Designing a minibinder for a putative ester cyclase

The target is a putative ester cyclase from Kribbella, with this sequence: MDHETAEDFYRRYMERCNAHRFDELDEFVHQDVRINDEPAGLDQYAAGLRAMVAPFVDYRWQVLELLVDGDRLAARFNDTGVLRDGRKLETQEFAVYHLDDGKIAEVRGVWVKADTSVLNQLDDA

The starting minibinder is: SAFPFFDEFAGWAARIAVYEIRIFAEETDDEDEDDEIVEEILEFLEEAISEKLIRQLKRLRDQLREQGEDRAARIVQKLIELAEERLRQ

Nothing here is measured in an experiment; every structure and every effect on binding is a computational prediction.

We begin with two edits to the binder, Phe3 to Ile in the opening loop and Arg15 to Lys in the first helix. The predicted interface is more stable. Phe3 rests against the target's Ile35, and isoleucine keeps that contact while also reaching Val107 and Arg108. Arg15 only grazes the target, whereas lysine hydrogen-bonds to its Thr116. Either edit could account for the gain. Both carry forward into our baseline, the best design so far.

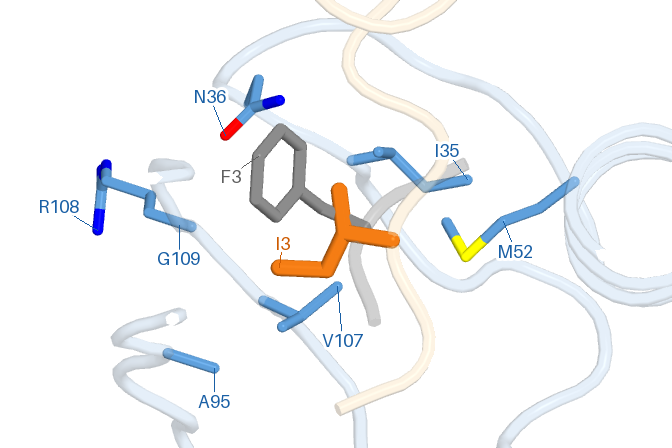
Phe3 to Ile near the target's Ile35, Val107 and Arg108, with the old side chain gray, the new one orange and target residues blue. The close-ups each come from a single predicted structure, whose polar contacts are dashed; the discussion ignores those that don't recur across predictions.

Next come Phe9 to Tyr and Glu26 to Arg, both in the first helix. Binding-wise, this variant is predicted to be about unchanged. Like phenylalanine, tyrosine lies against the target's Ala51 and Met52, and it adds a hydrogen bond to the Ala51 backbone and a contact with Trp111. Arg26 leans on the target's Leu122, which glutamate hardly reaches. The extra contacts bring no clear benefit, so the baseline stays.

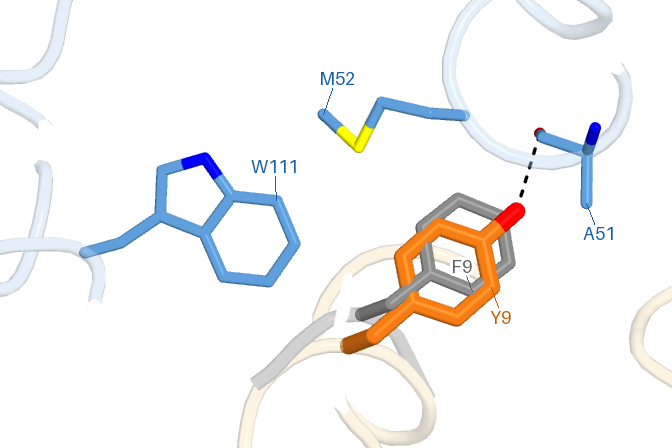
Phe9 to Tyr, with the target's Ala51, Met52 and Trp111.

Now take Ile3 to Tyr with Phe9 to Gln. Our model estimates that binding hardly changes. Tyr3 gives up isoleucine's contacts and just brushes the target's Asn36, while Gln9 keeps Met52 and exchanges Ala51 for Trp111. Apparently position 9 does not need an aromatic ring. Neither edit is kept.

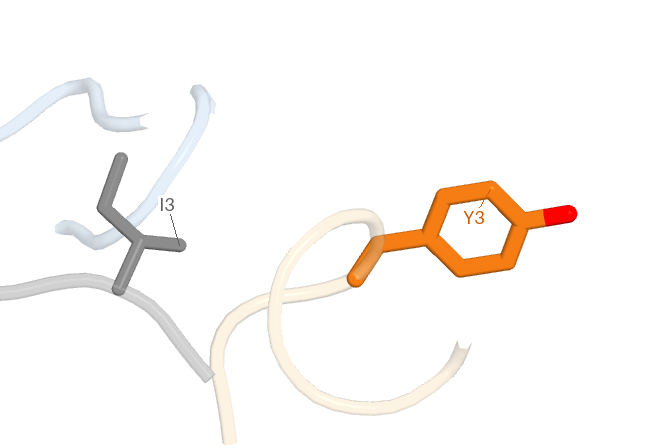
Ile3 to Tyr, with the old binder laid onto the new pose.

The next variant combines Ala2 to Asn in the opening loop, Trp12 to Phe and Ala13 to Leu in the first helix, and Gln63 to Lys in the third. Taken as a whole, it may well bind more tightly than the baseline, according to the prediction. Asn2 largely lets go of the target's Leu49. Phe12 touches less than tryptophan does, but retains the hydrophobic Phe56, Leu89 and Trp111.

Two positions that had no steady partner now find one: Leu13 meets the target's Pro55, and Lys63 lies along its Leu122. The binder's Leu60 also reaches Leu122, and its Arg59 forms a salt bridge with Asp123. Bringing in the third helix plausibly outweighs the backbone hydrogen bonds lost at the binder's Ser1, though we cannot credit any one edit. All four enter the baseline.

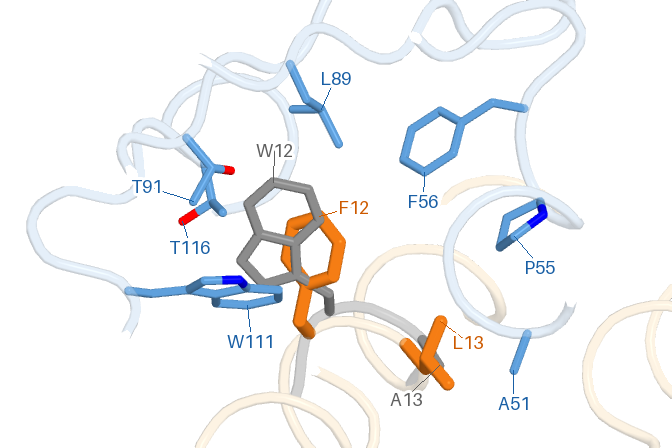
Trp12 to Phe and Ala13 to Leu, with the target's Pro55, Phe56, Leu89 and Trp111.

We then try Phe9 to Leu with Phe44 to Ile, in the second helix. The modeled complex suggests tighter binding. Leu9 holds the target's Met52 but releases Ala51, and Ile44 covers Ala54 and Pro55 just as the ring did. Smaller hydrophobic side chains may let the helices settle more comfortably, but the contacts alone do not explain the gain. Both edits are carried forward.

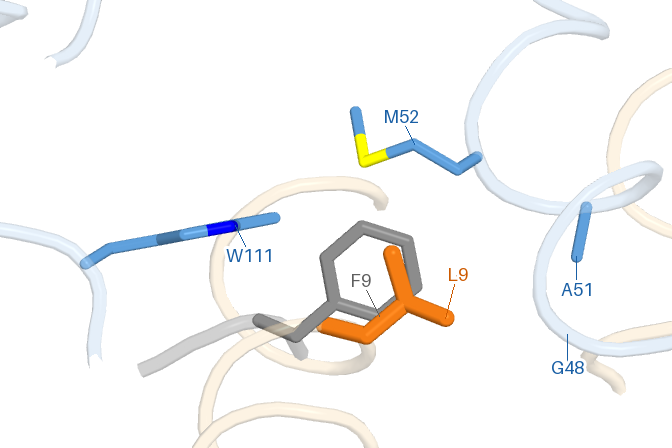
Phe9 to Leu, with the target's Gly48, Ala51, Met52 and Trp111.

Consider Pro4 to Phe in the opening loop and Glu8 to Gln in the first helix. In summary, the prediction is a setback. The binder shifts, and position 4 leaves the target's Gly109 for Gln44. Gln8 hydrogen-bonds to the backbone of Trp111, a residue glutamate only skims. Proline restricts the backbone, so its removal may cost the loop more than that bond returns. We keep the baseline.

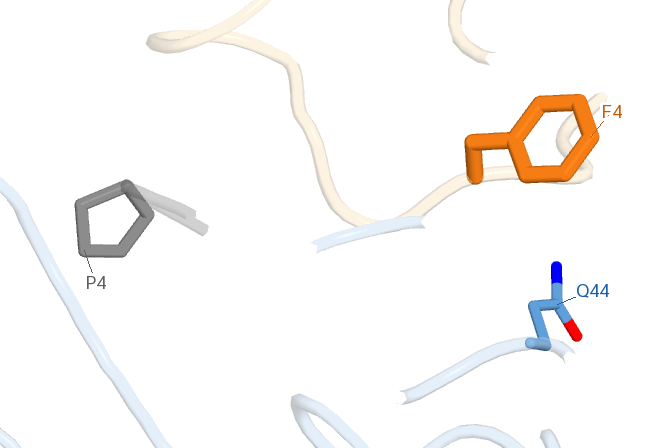
Pro4 to Phe near the target's Gln44, with the old binder laid onto the new pose.

Glu8 to Gln appears again, this time with Leu9 to Lys. The interface is predicted to be less stable. Gln8 stays at the fringe of the target's Trp111, and Lys9 still touches Met52, but the binder's Arg59 loses its salt bridge to Asp123. A charge beside the nonpolar methionine may be unwelcome, although Gln8, shared with the previous variant, could also be responsible. Both edits are dropped.

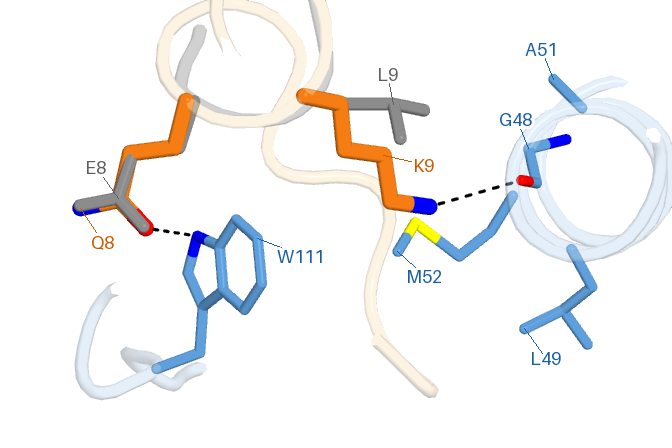
Leu9 to Lys and Glu8 to Gln, with the target's Met52 and Trp111.

Now we make Leu9 to Asp, Lys15 to Gln, Tyr19 to Phe and Leu64 to Met. Binding-wise, the variant is predicted to be severely impaired. The model cannot place it reliably, so we reason from the baseline. There, Lys15 pairs with the target's Asp123, and Leu64, in the third helix, touches Leu122. Tyr19, in the first helix, lays its ring against Leu83 and Leu119 and hydrogen-bonds to Asp85 and Arg87. The edits remove lysine's charge and tyrosine's hydroxyl, and would put an acid beside Met52. Any of these could hurt, and none is kept.

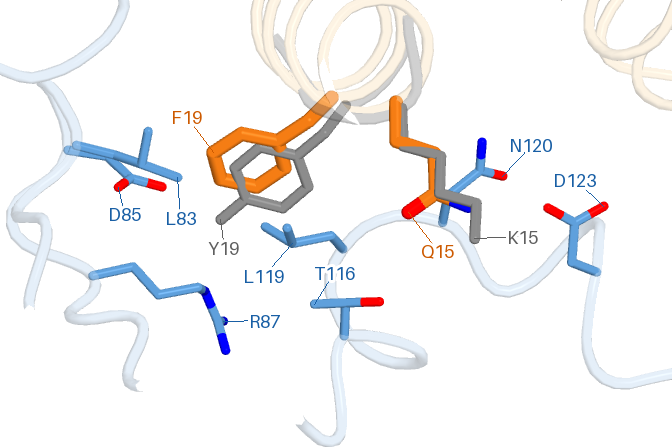
Tyr19 to Phe and Lys15 to Gln on the earlier pose, with the target's Asp85, Arg87 and Asp123.

Next are Val18 to Phe and Glu20 to Phe, both in the first helix. Our model estimates that they greatly diminish binding. The original residues make only glancing contact, while Phe18 reaches the target's Leu122 and Phe20 reaches Pro55 and Arg84. Their neighbors, however, lose ground: the binder's Ile16 leaves Phe56, Arg22 leaves Leu122, and Tyr19 loses its hydrogen bond to Arg87. The added bulk seems to displace more useful contacts, and the baseline stands.

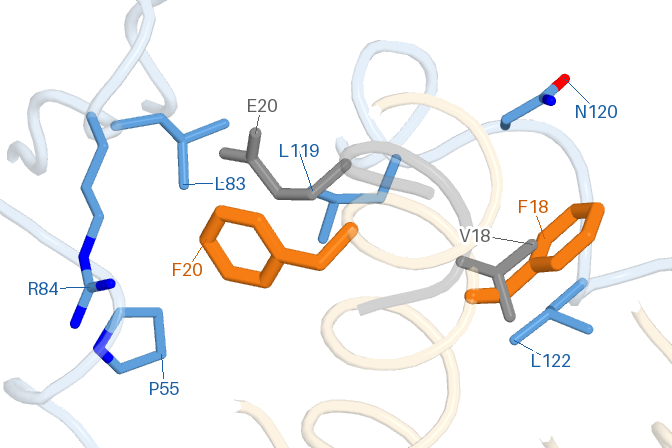
Glu20 to Phe and Val18 to Phe, with the target's Pro55, Arg84 and Leu122.

What about Tyr19 to Glu with Glu20 to Asp? This variant is expected to bind far less tightly than the baseline. No dependable placement emerges. Glutamate at 19 would take the ring away from the target's Leu83 and Leu119 and bring a negative charge toward Asp85, while aspartate at 20 would have less reach toward Arg84. We keep neither.

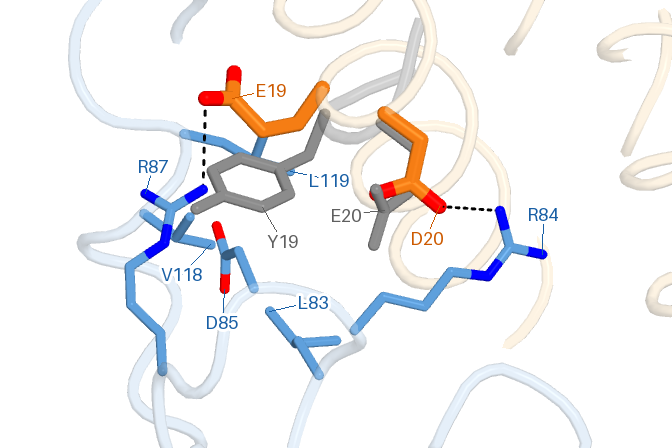
Tyr19 to Glu and Glu20 to Asp, with the target's Leu83, Arg84, Asp85 and Arg87.

Here we combine Leu9 to Asn, Tyr19 to Arg, Glu47 to Tyr and Lys63 to Val. The modeled complex suggests much looser binding. Arg19 forms a salt bridge with the target's Asp85, but also sits close to the positive Arg87. Tyrosine's neutral hydroxyl can both donate and accept a hydrogen bond, which probably suits this mixed pair better than either charge. Meanwhile Asn9 leaves Met52, and Tyr47, in the second helix, still touches the target's Arg50 but cannot keep glutamate's salt bridge. Val63 holds Leu122, though the binder's Leu64 loses it. The baseline remains.

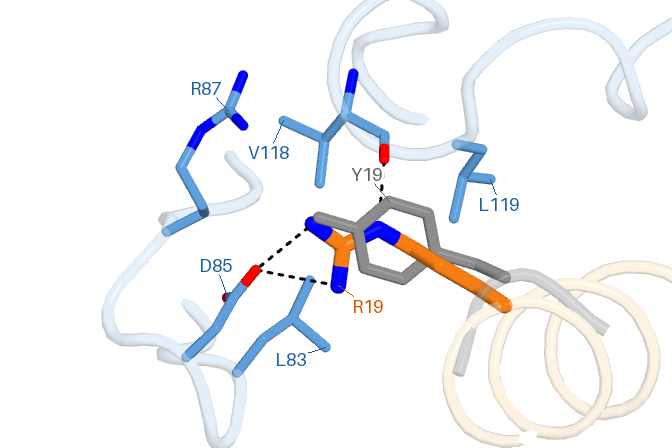
Tyr19 to Arg, with the target's Leu83, Asp85, Arg87, Val118 and Leu119.

Turning to the third helix, we have Leu64 to Phe and Gln67 to Glu. The predicted verdict is a major setback. Leu64 sits against the target's Leu122 and Gln67 grazes it, but neither replacement holds a steady contact. The binder shifts, also losing the links from its Lys63 to Leu122, Arg59 to Asp123 and Tyr19 to Arg87. The ring may be too large here, or the new acid may be repelled by Asp123. Both edits are discarded.

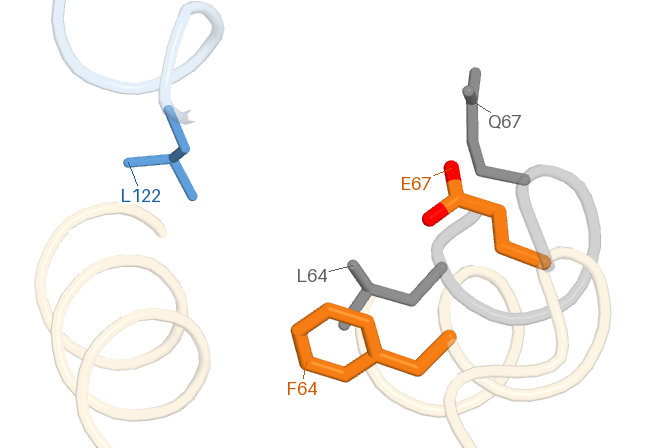
Leu64 to Phe and Gln67 to Glu, with the target's Leu122.

The following variant carries Phe5 to Tyr, Glu8 to Met, Phe12 to Leu and Glu20 to Gln. Its predicted interface is far less stable. As the binder moves, position 5, in the opening loop, trades the target's Glu93 and Gly109 for Met52, and Met8 finds Val110. Leu12 keeps Trp111 but loses Phe56 and Leu89, suggesting that leucine underfills this hydrophobic site. Gln20 scarcely reaches Pro55, and the binder's Glu40 loses its salt bridge with Arg84. Nothing carries forward.

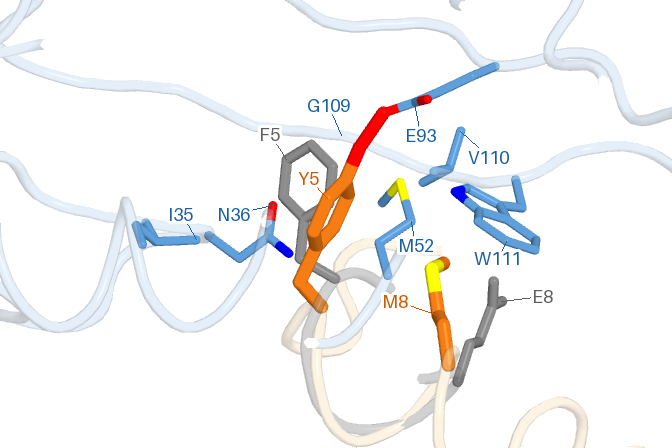
Phe5 to Tyr and Glu8 to Met, with the target's Met52, Glu93, Gly109 and Val110.

Now take Leu9 to Ile with Glu20 to Arg. For binding, the prediction is a severe impairment, and the binder's position becomes uncertain. Arg20 would bring a positive charge toward the target's Arg84. Isoleucine branches nearer the backbone than leucine and may fit less well against Met52. Every variant that replaces Glu20 has fared much worse, so it may matter more than its light contact implies. The baseline holds.

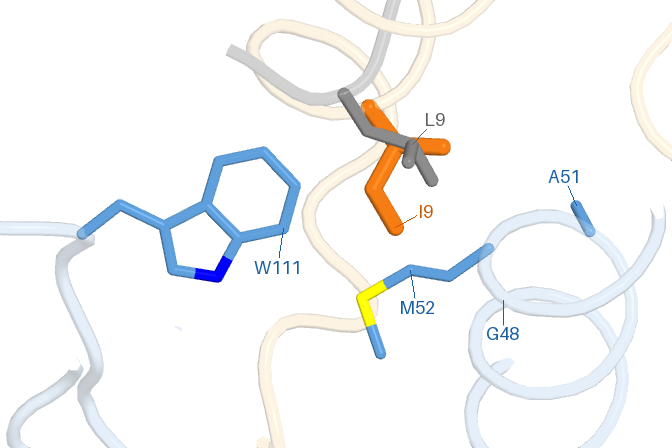
Leu9 to Ile, with the target's Gly48, Ala51, Met52 and Trp111.

Next we test Leu9 to Phe, Lys15 to Arg, Ala25 to Val and Lys63 to Arg. Our model estimates a large loss of binding. Phe9 touches the target's Met52 and adds Trp111, Arg15 preserves the salt bridge to Asp123, and position 25, in the first helix, still has no steady partner. Arg63 swaps Leu122 for a salt bridge to Asp123 as well. These contacts do not explain so large a drop, and the edits are set aside.

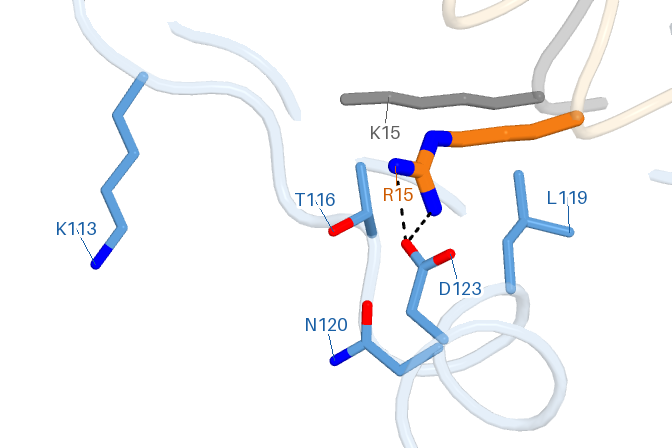
Lys15 to Arg, with the target's Thr116, Leu119, Asn120 and Asp123.

Then come Ile3 to Glu and Leu13 to Ala. The model suggests this variant may well bind less tightly than the baseline. Ile3 by now only brushes the target's Asn36, and glutamate finds no lasting partner. Ala13 still touches Pro55, but the binder shifts, its Tyr19 loses the hydrogen bonds to Asp85 and Arg87, and its Ile44 leaves Ala54. Leucine's bulk may help hold the first helix in position. We retain the baseline.

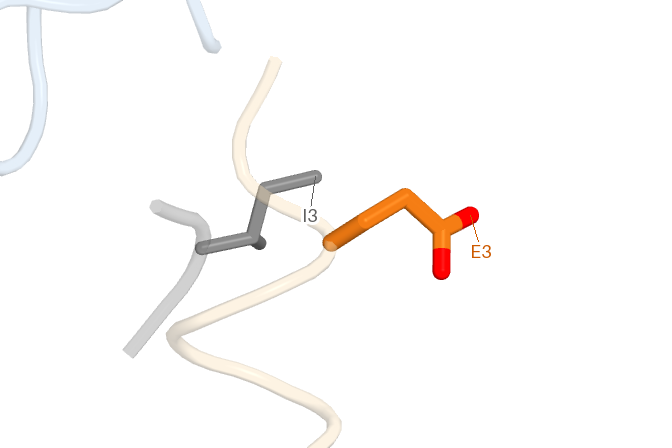
Ile3 to Glu, with the old binder laid onto the new pose.

Another variant brings together Ile3 to Tyr, Ile23 to Pro, Ile37 to Phe and Ala48 to Gly. The model points to far looser binding and offers no trustworthy arrangement of the complex. In the baseline these binder residues touch the target lightly at most, so the damage may lie in the fold. Proline can break the first helix at 23, and glycine can weaken the second at 48. None of the edits is adopted.

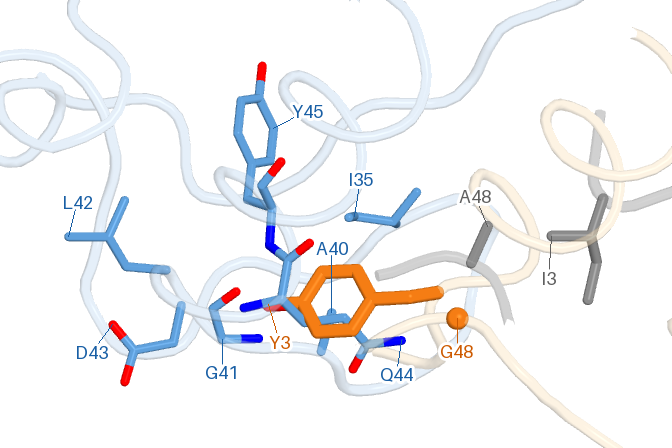
Ile3 to Tyr and Ala48 to Gly on the earlier pose, with the target's Ile35, Gln44 and Tyr45.

Now consider Phe5 to Asn and Ile37 to Glu. In summary, this is a predicted improvement. Asn5 gives up the ring's contacts with the target's Glu93 and Gly109 and only skims Asn36. In the second helix, Ile37 has no steady partner, but glutamate forms a salt bridge with the target's Arg84. The binder's Ile44 also reaches Arg84, Ile16 gains Leu119, and Arg22 hydrogen-bonds to Gln121. The new charge pair is an appealing explanation, though the loop edit may contribute. Both edits are kept.

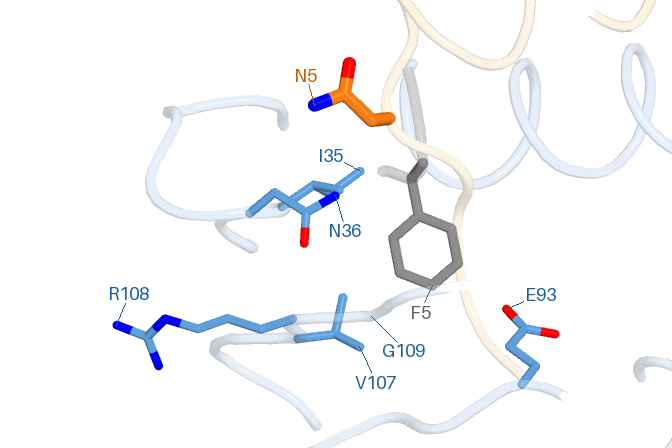
Phe5 to Asn, with the target's Asn36, Glu93 and Gly109.

That makes this variant the best overall, with a confidently modeled interface and predicted binding far better than at the start. Its sequence is: SNIPNFDELAGFLAKIAVYEIRIFAEETDDEDEDDEEVEEILEILEEAISEKLIRQLKRLRDKLREQGEDRAARIVQKLIELAEERLRQ

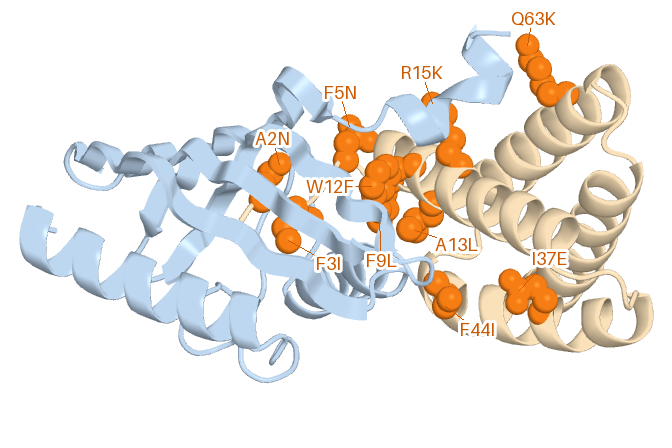
The final complex, with the target pale blue, the binder pale orange and side chains that differ from the start as orange spheres.

So what does this target want? Remembering that no edit was tested alone, the predictions favor a hydrophobic face on the binder's first helix: leucine at 9 against the target's Met52, phenylalanine at 12 against Phe56 and Trp111, and leucine at 13 and isoleucine at 16 around Pro55. At 19 they favor tyrosine, with its ring on Leu83 and Leu119 and its hydroxyl engaging Asp85 and Arg87. The other helices support this face, with Ile44 on the target's Ala54 and Pro55, and Leu60, Lys63 and Leu64 around its Leu122.

Around that core, the predictions favor complementary charges: the binder's Glu20, Glu37 and Glu40 for the target's Arg84, Glu47 for Arg50, and Lys15 and Arg59 for Asp123. They weigh against replacing the binder's Tyr19 or Glu20, putting a charge at 9, shrinking 12 or 13, adding rings at 18 or 64, and placing proline or glycine within the helices. New contacts look worthwhile mainly when they leave the established ones in place.